# A nanobody against a LysR family helix-turn-helix protein

The starting design is a 120-residue nanobody (VHH) for which modelling finds no dependable position on its target, a regulatory helix-turn-helix protein of the LysR family from Pseudomonadota. The target sequence may cover just one domain of that protein.

Target: MGLDDALIFTRVVEQHSFTSAAVTLGMQKSTVSRRIAQLEERLGVRLLNRTTRKLRLTEVGQAYYERCRQIM

Starting design: DVQLVESGGGLVQAGGSLRLSCAASGFTVSDYNMYWGRQAPGKGREWVSFILPEFDLTAYASSVKGRFTISRDNAKNTLYLQMNNLKPEDTALYYCAKIDYRGGRSYSSWGQGTQVTVSS

Here is the predicted structure of the unmutated complex.
Amino acid sequence: MGLDDALIFTRVVEQHSFTSAAVTLGMQKSTVSRRIAQLEERLGVRLLNRTTRKLRLTEVGQAYYERCRQIM
Amino acid sequence: DVQLVESGGGLVQAGGSLRLSCAASGFTVSDYNMYWGRQAPGKGREWVSFILPEFDLTAYASSVKGRFTISRDNAKNTLYLQMNNLKPEDTALYYCAKIDYRGGRSYSSWGQGTQVTVSS
């Protein structure tokens, strides 16, 4: 894990877009998506709702985002 | 052999406090992502709080934020949940869980839980 995964997640949330976050981070969109899925597996929880057309945080995702913002 | 044993539940009046414990054996609590969840009668499971090894990063569900505090005691290999200003809606079976990441997949191990009942 490390801070890198938290940073990637934070950028996706702030920009409301995997694509925009990927551009900002200098990464491929597929890599951003994979890293967030891996983060969710390590935490044992979903952070993002992947079934909606709009990107939405789960309740856990909102809490995780808020904590990550405090550290960064 | 992984084992998680929750304790510290009970009956408490609204506004009261309880401290839950989760005694762990078979693994070192500080090495894993750990969390508390709860399940009220007739409802699905709800996560409550988690703690990560990295930076002691903690997070809370919005329904408990500011009232509950997760912590751990590495010497006792025990996870805690301090619950303050309890409300009737906090009534639930509370359980701790260990997240284990192996082979690209995550697995949850949980205890049997400890009942918390908050009277109005």

Structures and outcomes alike are computed rather than measured, with each effect drawn from a comparison of predicted interfaces. Every design is made from the best one so far, the incumbent, and judged against it. Replacements are always in the binder, and numbering runs sequentially along each chain, without an antibody scheme.

## Positions in CDR3 and CDR2

In the presence of asparagine in place of Ser106, predicted binding appears unaffected. The longer polar side chain in CDR3 finds no consistent partner on the target, and the starting design remains the incumbent.

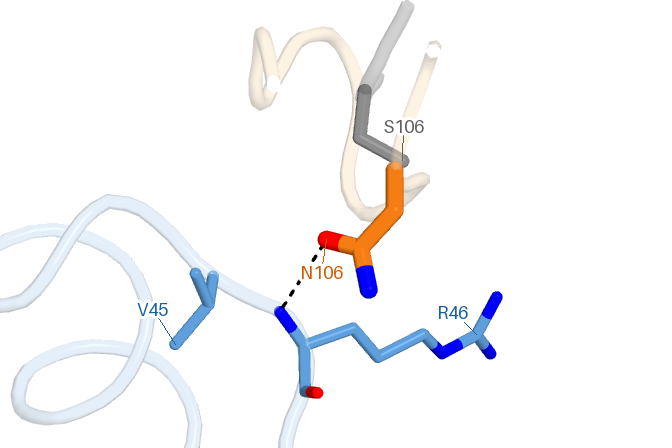
Asparagine (orange) in place of Ser106 (gray), with target Val45 and Arg46 (blue) and the old binder laid onto the new pose. In every panel, a dashed line is a polar contact in that particular model; the text counts only contacts that most of the models share.

Checked in silico, phenylalanine in place of Ala59 looks like a wash. The binder's position is uncertain with or without this extra ring in CDR2, so there are no contacts to interpret. Alanine stays.

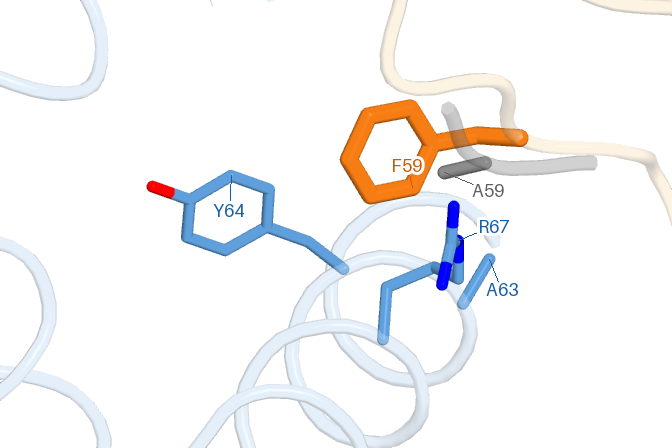
Phenylalanine in place of Ala59, with target Ala63, Tyr64 and Arg67.

With methionine in place of Phe55 and valine in place of Thr58, the complex is predicted to form more readily. The binder now has a defined position. Met55 lies against Tyr64, Arg67, Cys68 and Ile71 on a target helix, and its backbone hydrogen bonds to that arginine, while Val58 only grazes target Ala63. A flexible chain may follow this surface better than a rigid ring, but neither replacement can be credited separately. Both are carried forward.

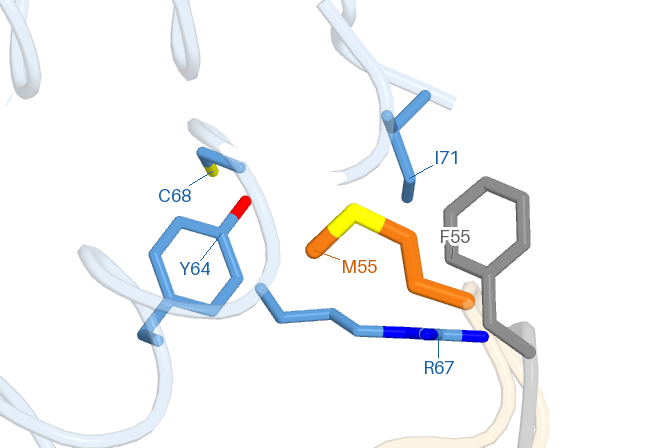
Methionine in place of Phe55, with target Tyr64, Arg67, Cys68 and Ile71 and the old binder laid onto the new pose.

In the presence of tryptophan in place of Leu57, predicted binding appears diminished. The larger side chain meets the same target residues as leucine, Ala63, Tyr64 and Arg67, while binder Asn33 loses its hydrogen bond to the backbone of target Leu43. In these surroundings, the added bulk may shift the binder without reaching anything new. The incumbent stands.

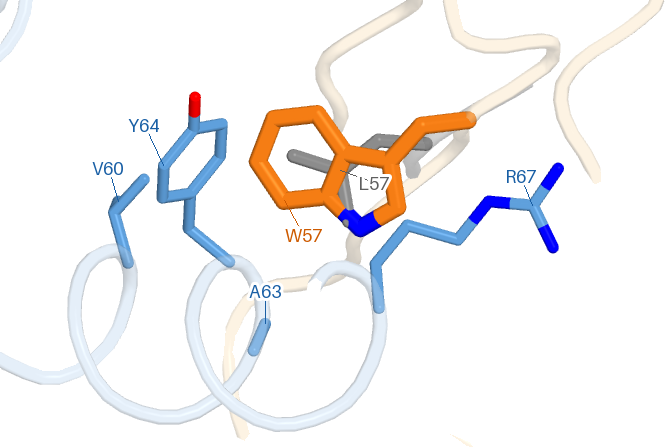
Tryptophan in place of Leu57, with target Val60, Ala63, Tyr64 and Arg67.

Checked in silico, isoleucine in place of Val58 together with glutamate in place of Tyr101 looks like a large downgrade. In the incumbent, Tyr101 of CDR3 rests against target Glu41 and Arg42, whereas this design cannot be placed reliably. Losing the ring is a plausible cause, though the isoleucine may contribute. Neither is kept.

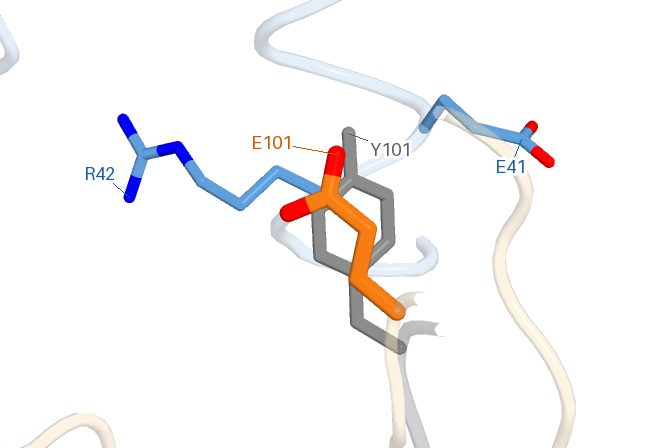
Glutamate in place of Tyr101, with target Glu41 and Arg42.

## The patch around target Val45 and Val60

With phenylalanine in place of Leu52, the complex is predicted to form far more readily. Leucine at this CDR2 position touches target Leu43 and Tyr64. Phenylalanine keeps the first and exchanges the second for target Val45 and Val60. Its broad, flat ring probably covers this cluster of aliphatic side chains more fully, shielding them from water. Phe52 joins the incumbent.

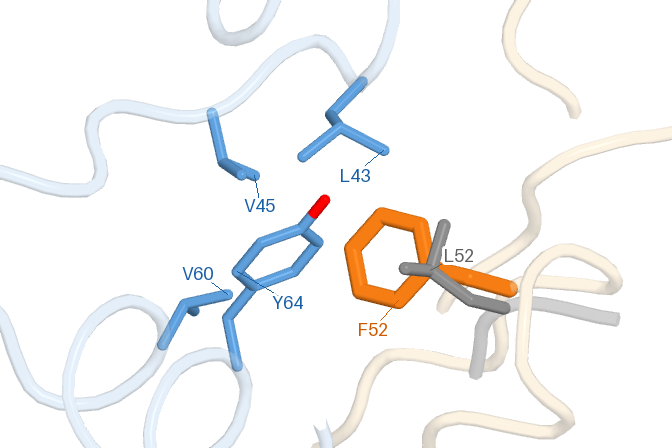
Phenylalanine in place of Leu52, with target Leu43, Val45, Val60 and Tyr64.

In the presence of isoleucine in place of Phe50, predicted binding appears diminished. The CDR2 ring spans target Val45 and Val60, but isoleucine reaches only Val60. Binder Phe52 also loses target Val60 and binder Leu57 loses target Arg67, although binder Asp56 gains a salt bridge to that arginine. The patch seems to need reach as well as hydrophobicity, and Phe50 stays.

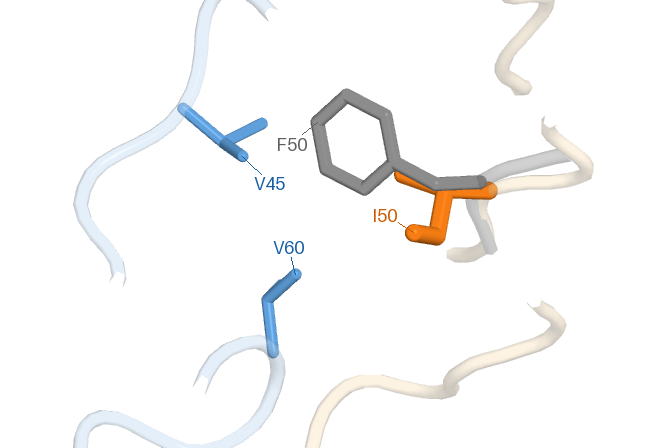
Isoleucine in place of Phe50, with target Val45 and Val60.

## Around target Glu41, Arg42 and Arg67

Checked in silico, isoleucine in place of Gly104 looks like a large downgrade. This CDR3 glycine only brushes target Glu41, yet without it the binder has no settled position. So light a contact does not explain the result. The loop may need a backbone shape that glycine allows, or lack room for a branched side chain. Glycine is retained.

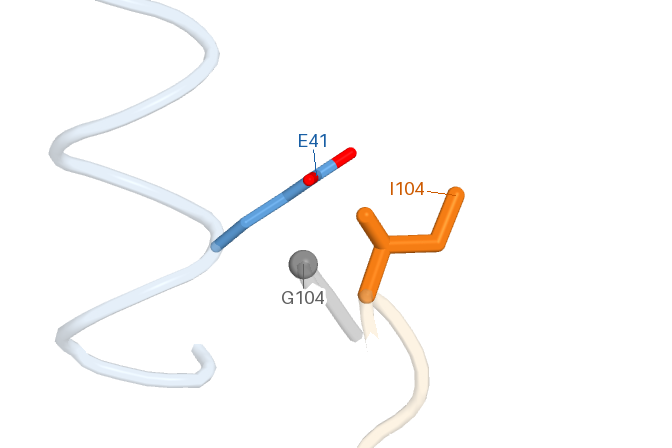
Isoleucine in place of Gly104, with target Glu41.

With glutamine in place of Asp56, the complex is predicted to form less readily. Both residues make only marginal contact with target Arg67, so the contacts leave the difference unexplained. Aspartate, which stays, may help shape CDR2 or offer a loose attraction to the arginine.

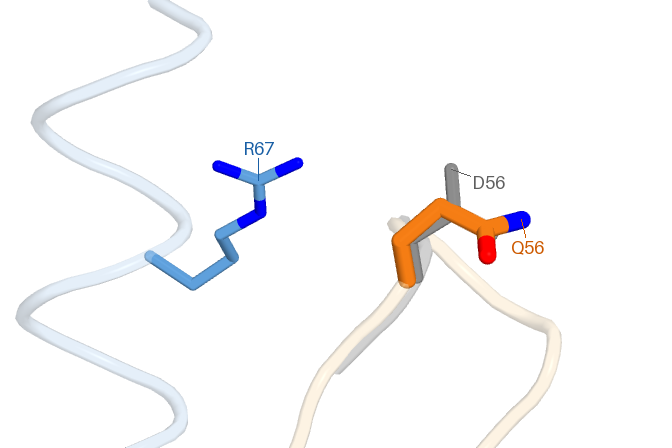
Glutamine in place of Asp56, with target Arg67.

In the presence of tyrosine in place of Asn33, predicted binding appears greatly diminished. The CDR1 asparagine hydrogen bonds to the backbone of target Arg42 and Leu43, at the end of a helix. With tyrosine, no reliable complex emerges. A compact amide suits exposed backbone groups, and the ring is probably too large for the same geometry. The design is set aside.

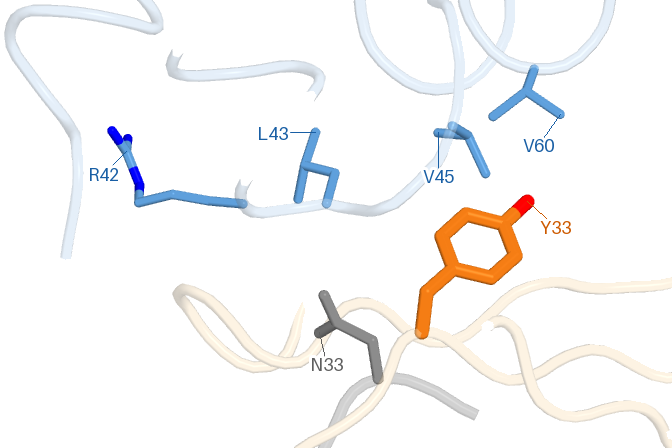
Tyrosine in place of Asn33, with target Arg42, Leu43, Val45 and Val60.

Checked in silico, lysine in place of Tyr101 looks like a large downgrade. Lysine still lies against target Arg42 and adds a hydrogen bond to its backbone, but it gives up target Glu41, and binder Ile99 comes away from target Gly44. A slender chain apparently cannot supply the ring's packing surface, even with a charge opposite to the glutamate's. Tyrosine stays.

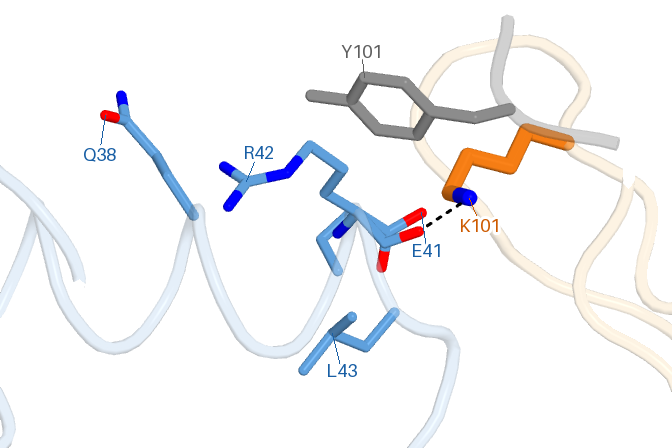
Lysine in place of Tyr101, with target Gln38, Glu41, Arg42 and Leu43.

With threonine in place of Asn33 and glutamate in place of Asp56, the complex is predicted to form far less readily. Threonine keeps the hydrogen bond to the target backbone at Leu43 but not at Arg42, and glutamate has no lasting contact. Binder Phe52 moves from target Val45 and Val60 to Tyr64, which binder Met55 no longer touches. New packing of binder Leu57 on target Ile71 and a salt bridge from binder Lys65 to target Glu66 do not compensate. Either replacement could drive this rearrangement, and both are dropped.

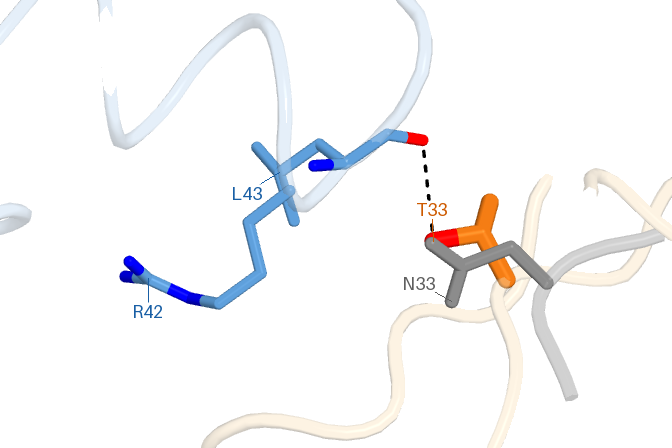
Threonine in place of Asn33, with target Arg42 and Leu43.

## CDR2 and the target's hydrophobic face

In the presence of leucine in place of Met55, predicted binding appears unaffected. Leucine preserves the packing against target Tyr64, Arg67 and Ile71 and the hydrogen bond from its own backbone, while trading target Cys68 for Met1. The two similarly sized hydrophobic residues seem interchangeable here, and the incumbent keeps methionine.

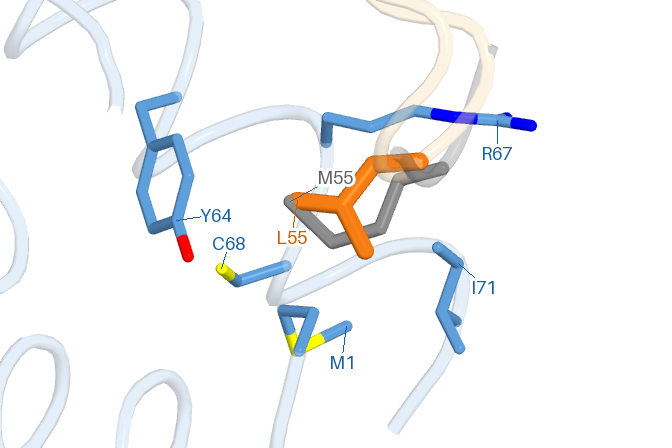
Leucine in place of Met55, with target Met1, Tyr64, Arg67, Cys68 and Ile71.

Checked in silico, glycine in place of Phe52 together with alanine in place of Ser106 looks like a large downgrade. Glycine gives up the ring's contacts with target Leu43, Val45 and Val60. Alanine's backbone still bonds to target Glu41, but packing replaces serine's bond to that residue's backbone. Binder Phe50 loses target Val60, and binder Leu57 loses target Arg67, which gains a salt bridge with binder Asp56. The missing ring is the likelier cause, though the effects are not separated. Neither replacement is kept.

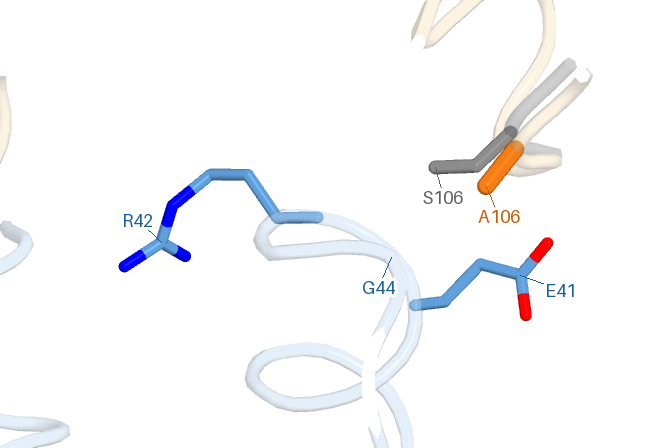
Alanine in place of Ser106, with target Glu41, Arg42 and Gly44.

With tryptophan in place of Leu57, now alongside Phe52, the complex is predicted to form more readily. Tryptophan retains target Ala63, Tyr64 and Arg67 and extends to Leu43 and Val60. Binder Met55 exchanges its packing on target Arg67 for Ala6. The same replacement ranks worse when binder position 52 is leucine, which suggests that Phe52 seats the loop so that the indole can reach the hydrophobic patch. Trp57 is carried forward.

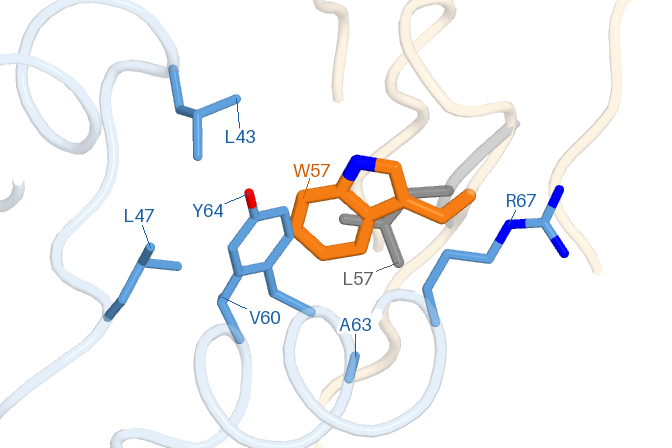
Tryptophan in place of Leu57, with target Leu43, Leu47, Val60, Ala63, Tyr64 and Arg67.

## The charged borders of the site

In the presence of aspartate in place of Tyr101, predicted binding appears greatly diminished. The ring that lies on target Glu41 and Arg42 is gone, and the binder's placement becomes uncertain. Aspartate offers little packing surface, which probably matters more than its charge, since lysine also fares badly. The incumbent is unchanged.

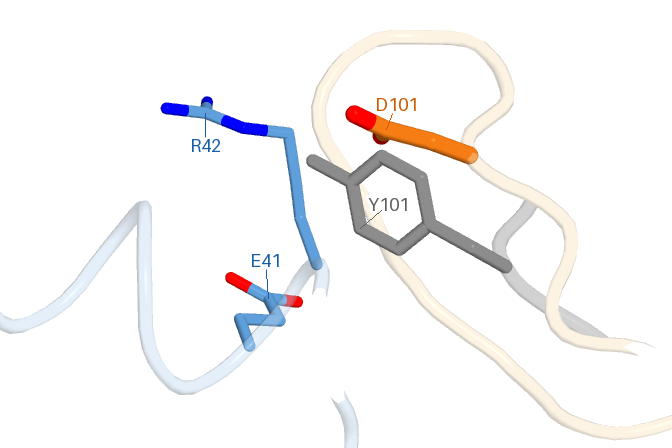
Aspartate in place of Tyr101, with target Glu41 and Arg42.

Checked in silico, glycine in place of Asp56 looks like a large downgrade. In this incumbent the backbone of Asp56 hydrogen bonds to target Arg67. Glycine merely skims that residue, and binder Met55 loses target Ala6. Together with the glutamine result, this suggests that aspartate holds the loop in a useful shape, and it is retained.

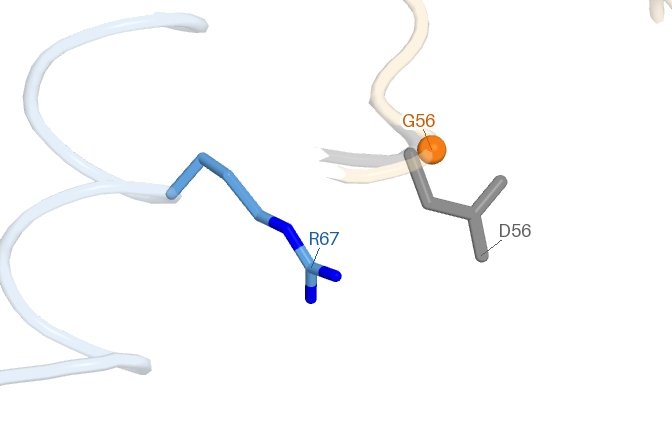
Glycine in place of Asp56, with target Arg67.

With histidine in place of Tyr101, the complex is predicted to form far less readily. Where tyrosine rests on target Glu41 and Arg42, histidine yields no trustworthy arrangement. A smaller, more polar ring seems insufficient despite being aromatic, so tyrosine stays.

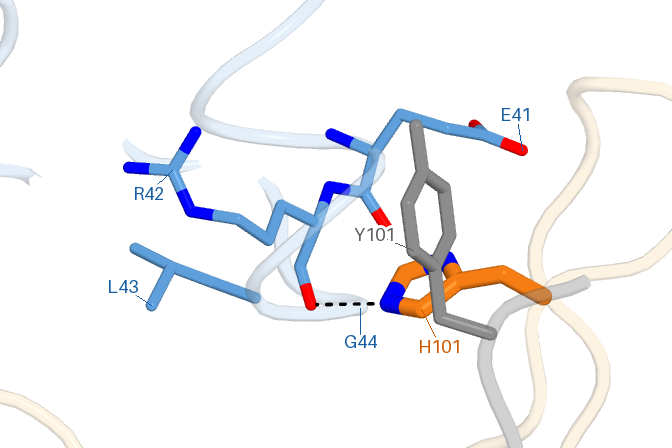
Histidine in place of Tyr101, with target Glu41, Arg42, Leu43 and Gly44.

In the presence of isoleucine in place of Met55 and glutamine in place of Tyr101, predicted binding appears greatly diminished. The design alters both the contact with target Ala6, Tyr64, Cys68 and Ile71 and that with target Glu41 and Arg42, and it has no well-defined position. Losing tyrosine could be enough, so isoleucine's own effect is unknown. Neither is adopted.

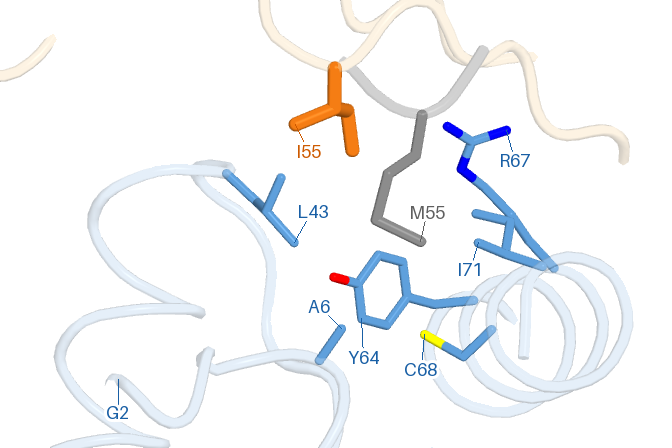
Isoleucine in place of Met55, with target residues including Ala6, Tyr64, Arg67, Cys68 and Ile71.

## The whole interface

The best design overall carries phenylalanine in place of Leu52, methionine in place of Phe55, tryptophan in place of Leu57 and valine in place of Thr58. It ranks far above the start, and its interface is predicted with confidence.

Final design: DVQLVESGGGLVQAGGSLRLSCAASGFTVSDYNMYWGRQAPGKGREWVSFIFPEMDWVAYASSVKGRFTISRDNAKNTLYLQMNNLKPEDTALYYCAKIDYRGGRSYSSWGQGTQVTVSS

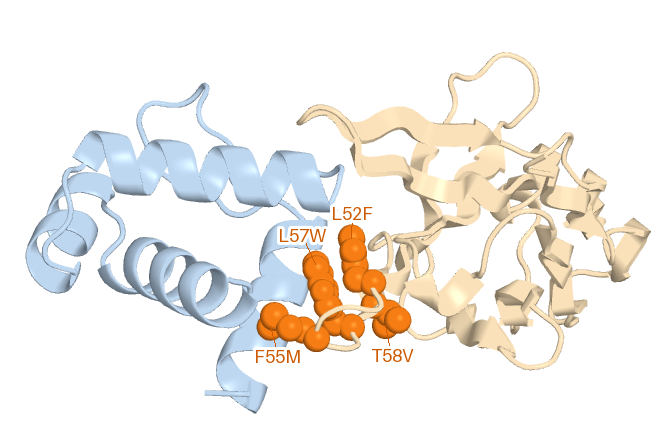
The final complex, with the target pale blue, the binder pale orange and the side chains that differ from the start as orange spheres.

The predictions favor an aromatic CDR2 over the target's Leu43, Val45 and Val60, with phenylalanine at binder positions 50 and 52. Tryptophan at 57 links that patch to the helix bearing target Tyr64, provided Phe52 is present. At binder position 55, methionine or leucine suits the surface toward target Ile71. The separate value of binder Val58 is unknown.

Around this core, they favor binder Asn33 bonding to the backbone of target Leu43, binder Asp56 beside target Arg67, binder Tyr101 across target Glu41 and Arg42, and glycine at binder position 104. Other modelled contacts are of less certain weight: framework Trp47 and Ser62 meet target Glu59, binder Ala59 touches target Val60, binder Glu54 forms a salt bridge with target Arg42, and binder Ile99 and Ser106 meet target Gly44 and Glu41 respectively.

In the binder, the predictions argue against smaller side chains at 50 and 52, bulk at 33 or 104, glutamine or glycine at 56, and charged or smaller polar residues at 101. An added salt bridge does not make up for lost hydrophobic packing in any of these designs.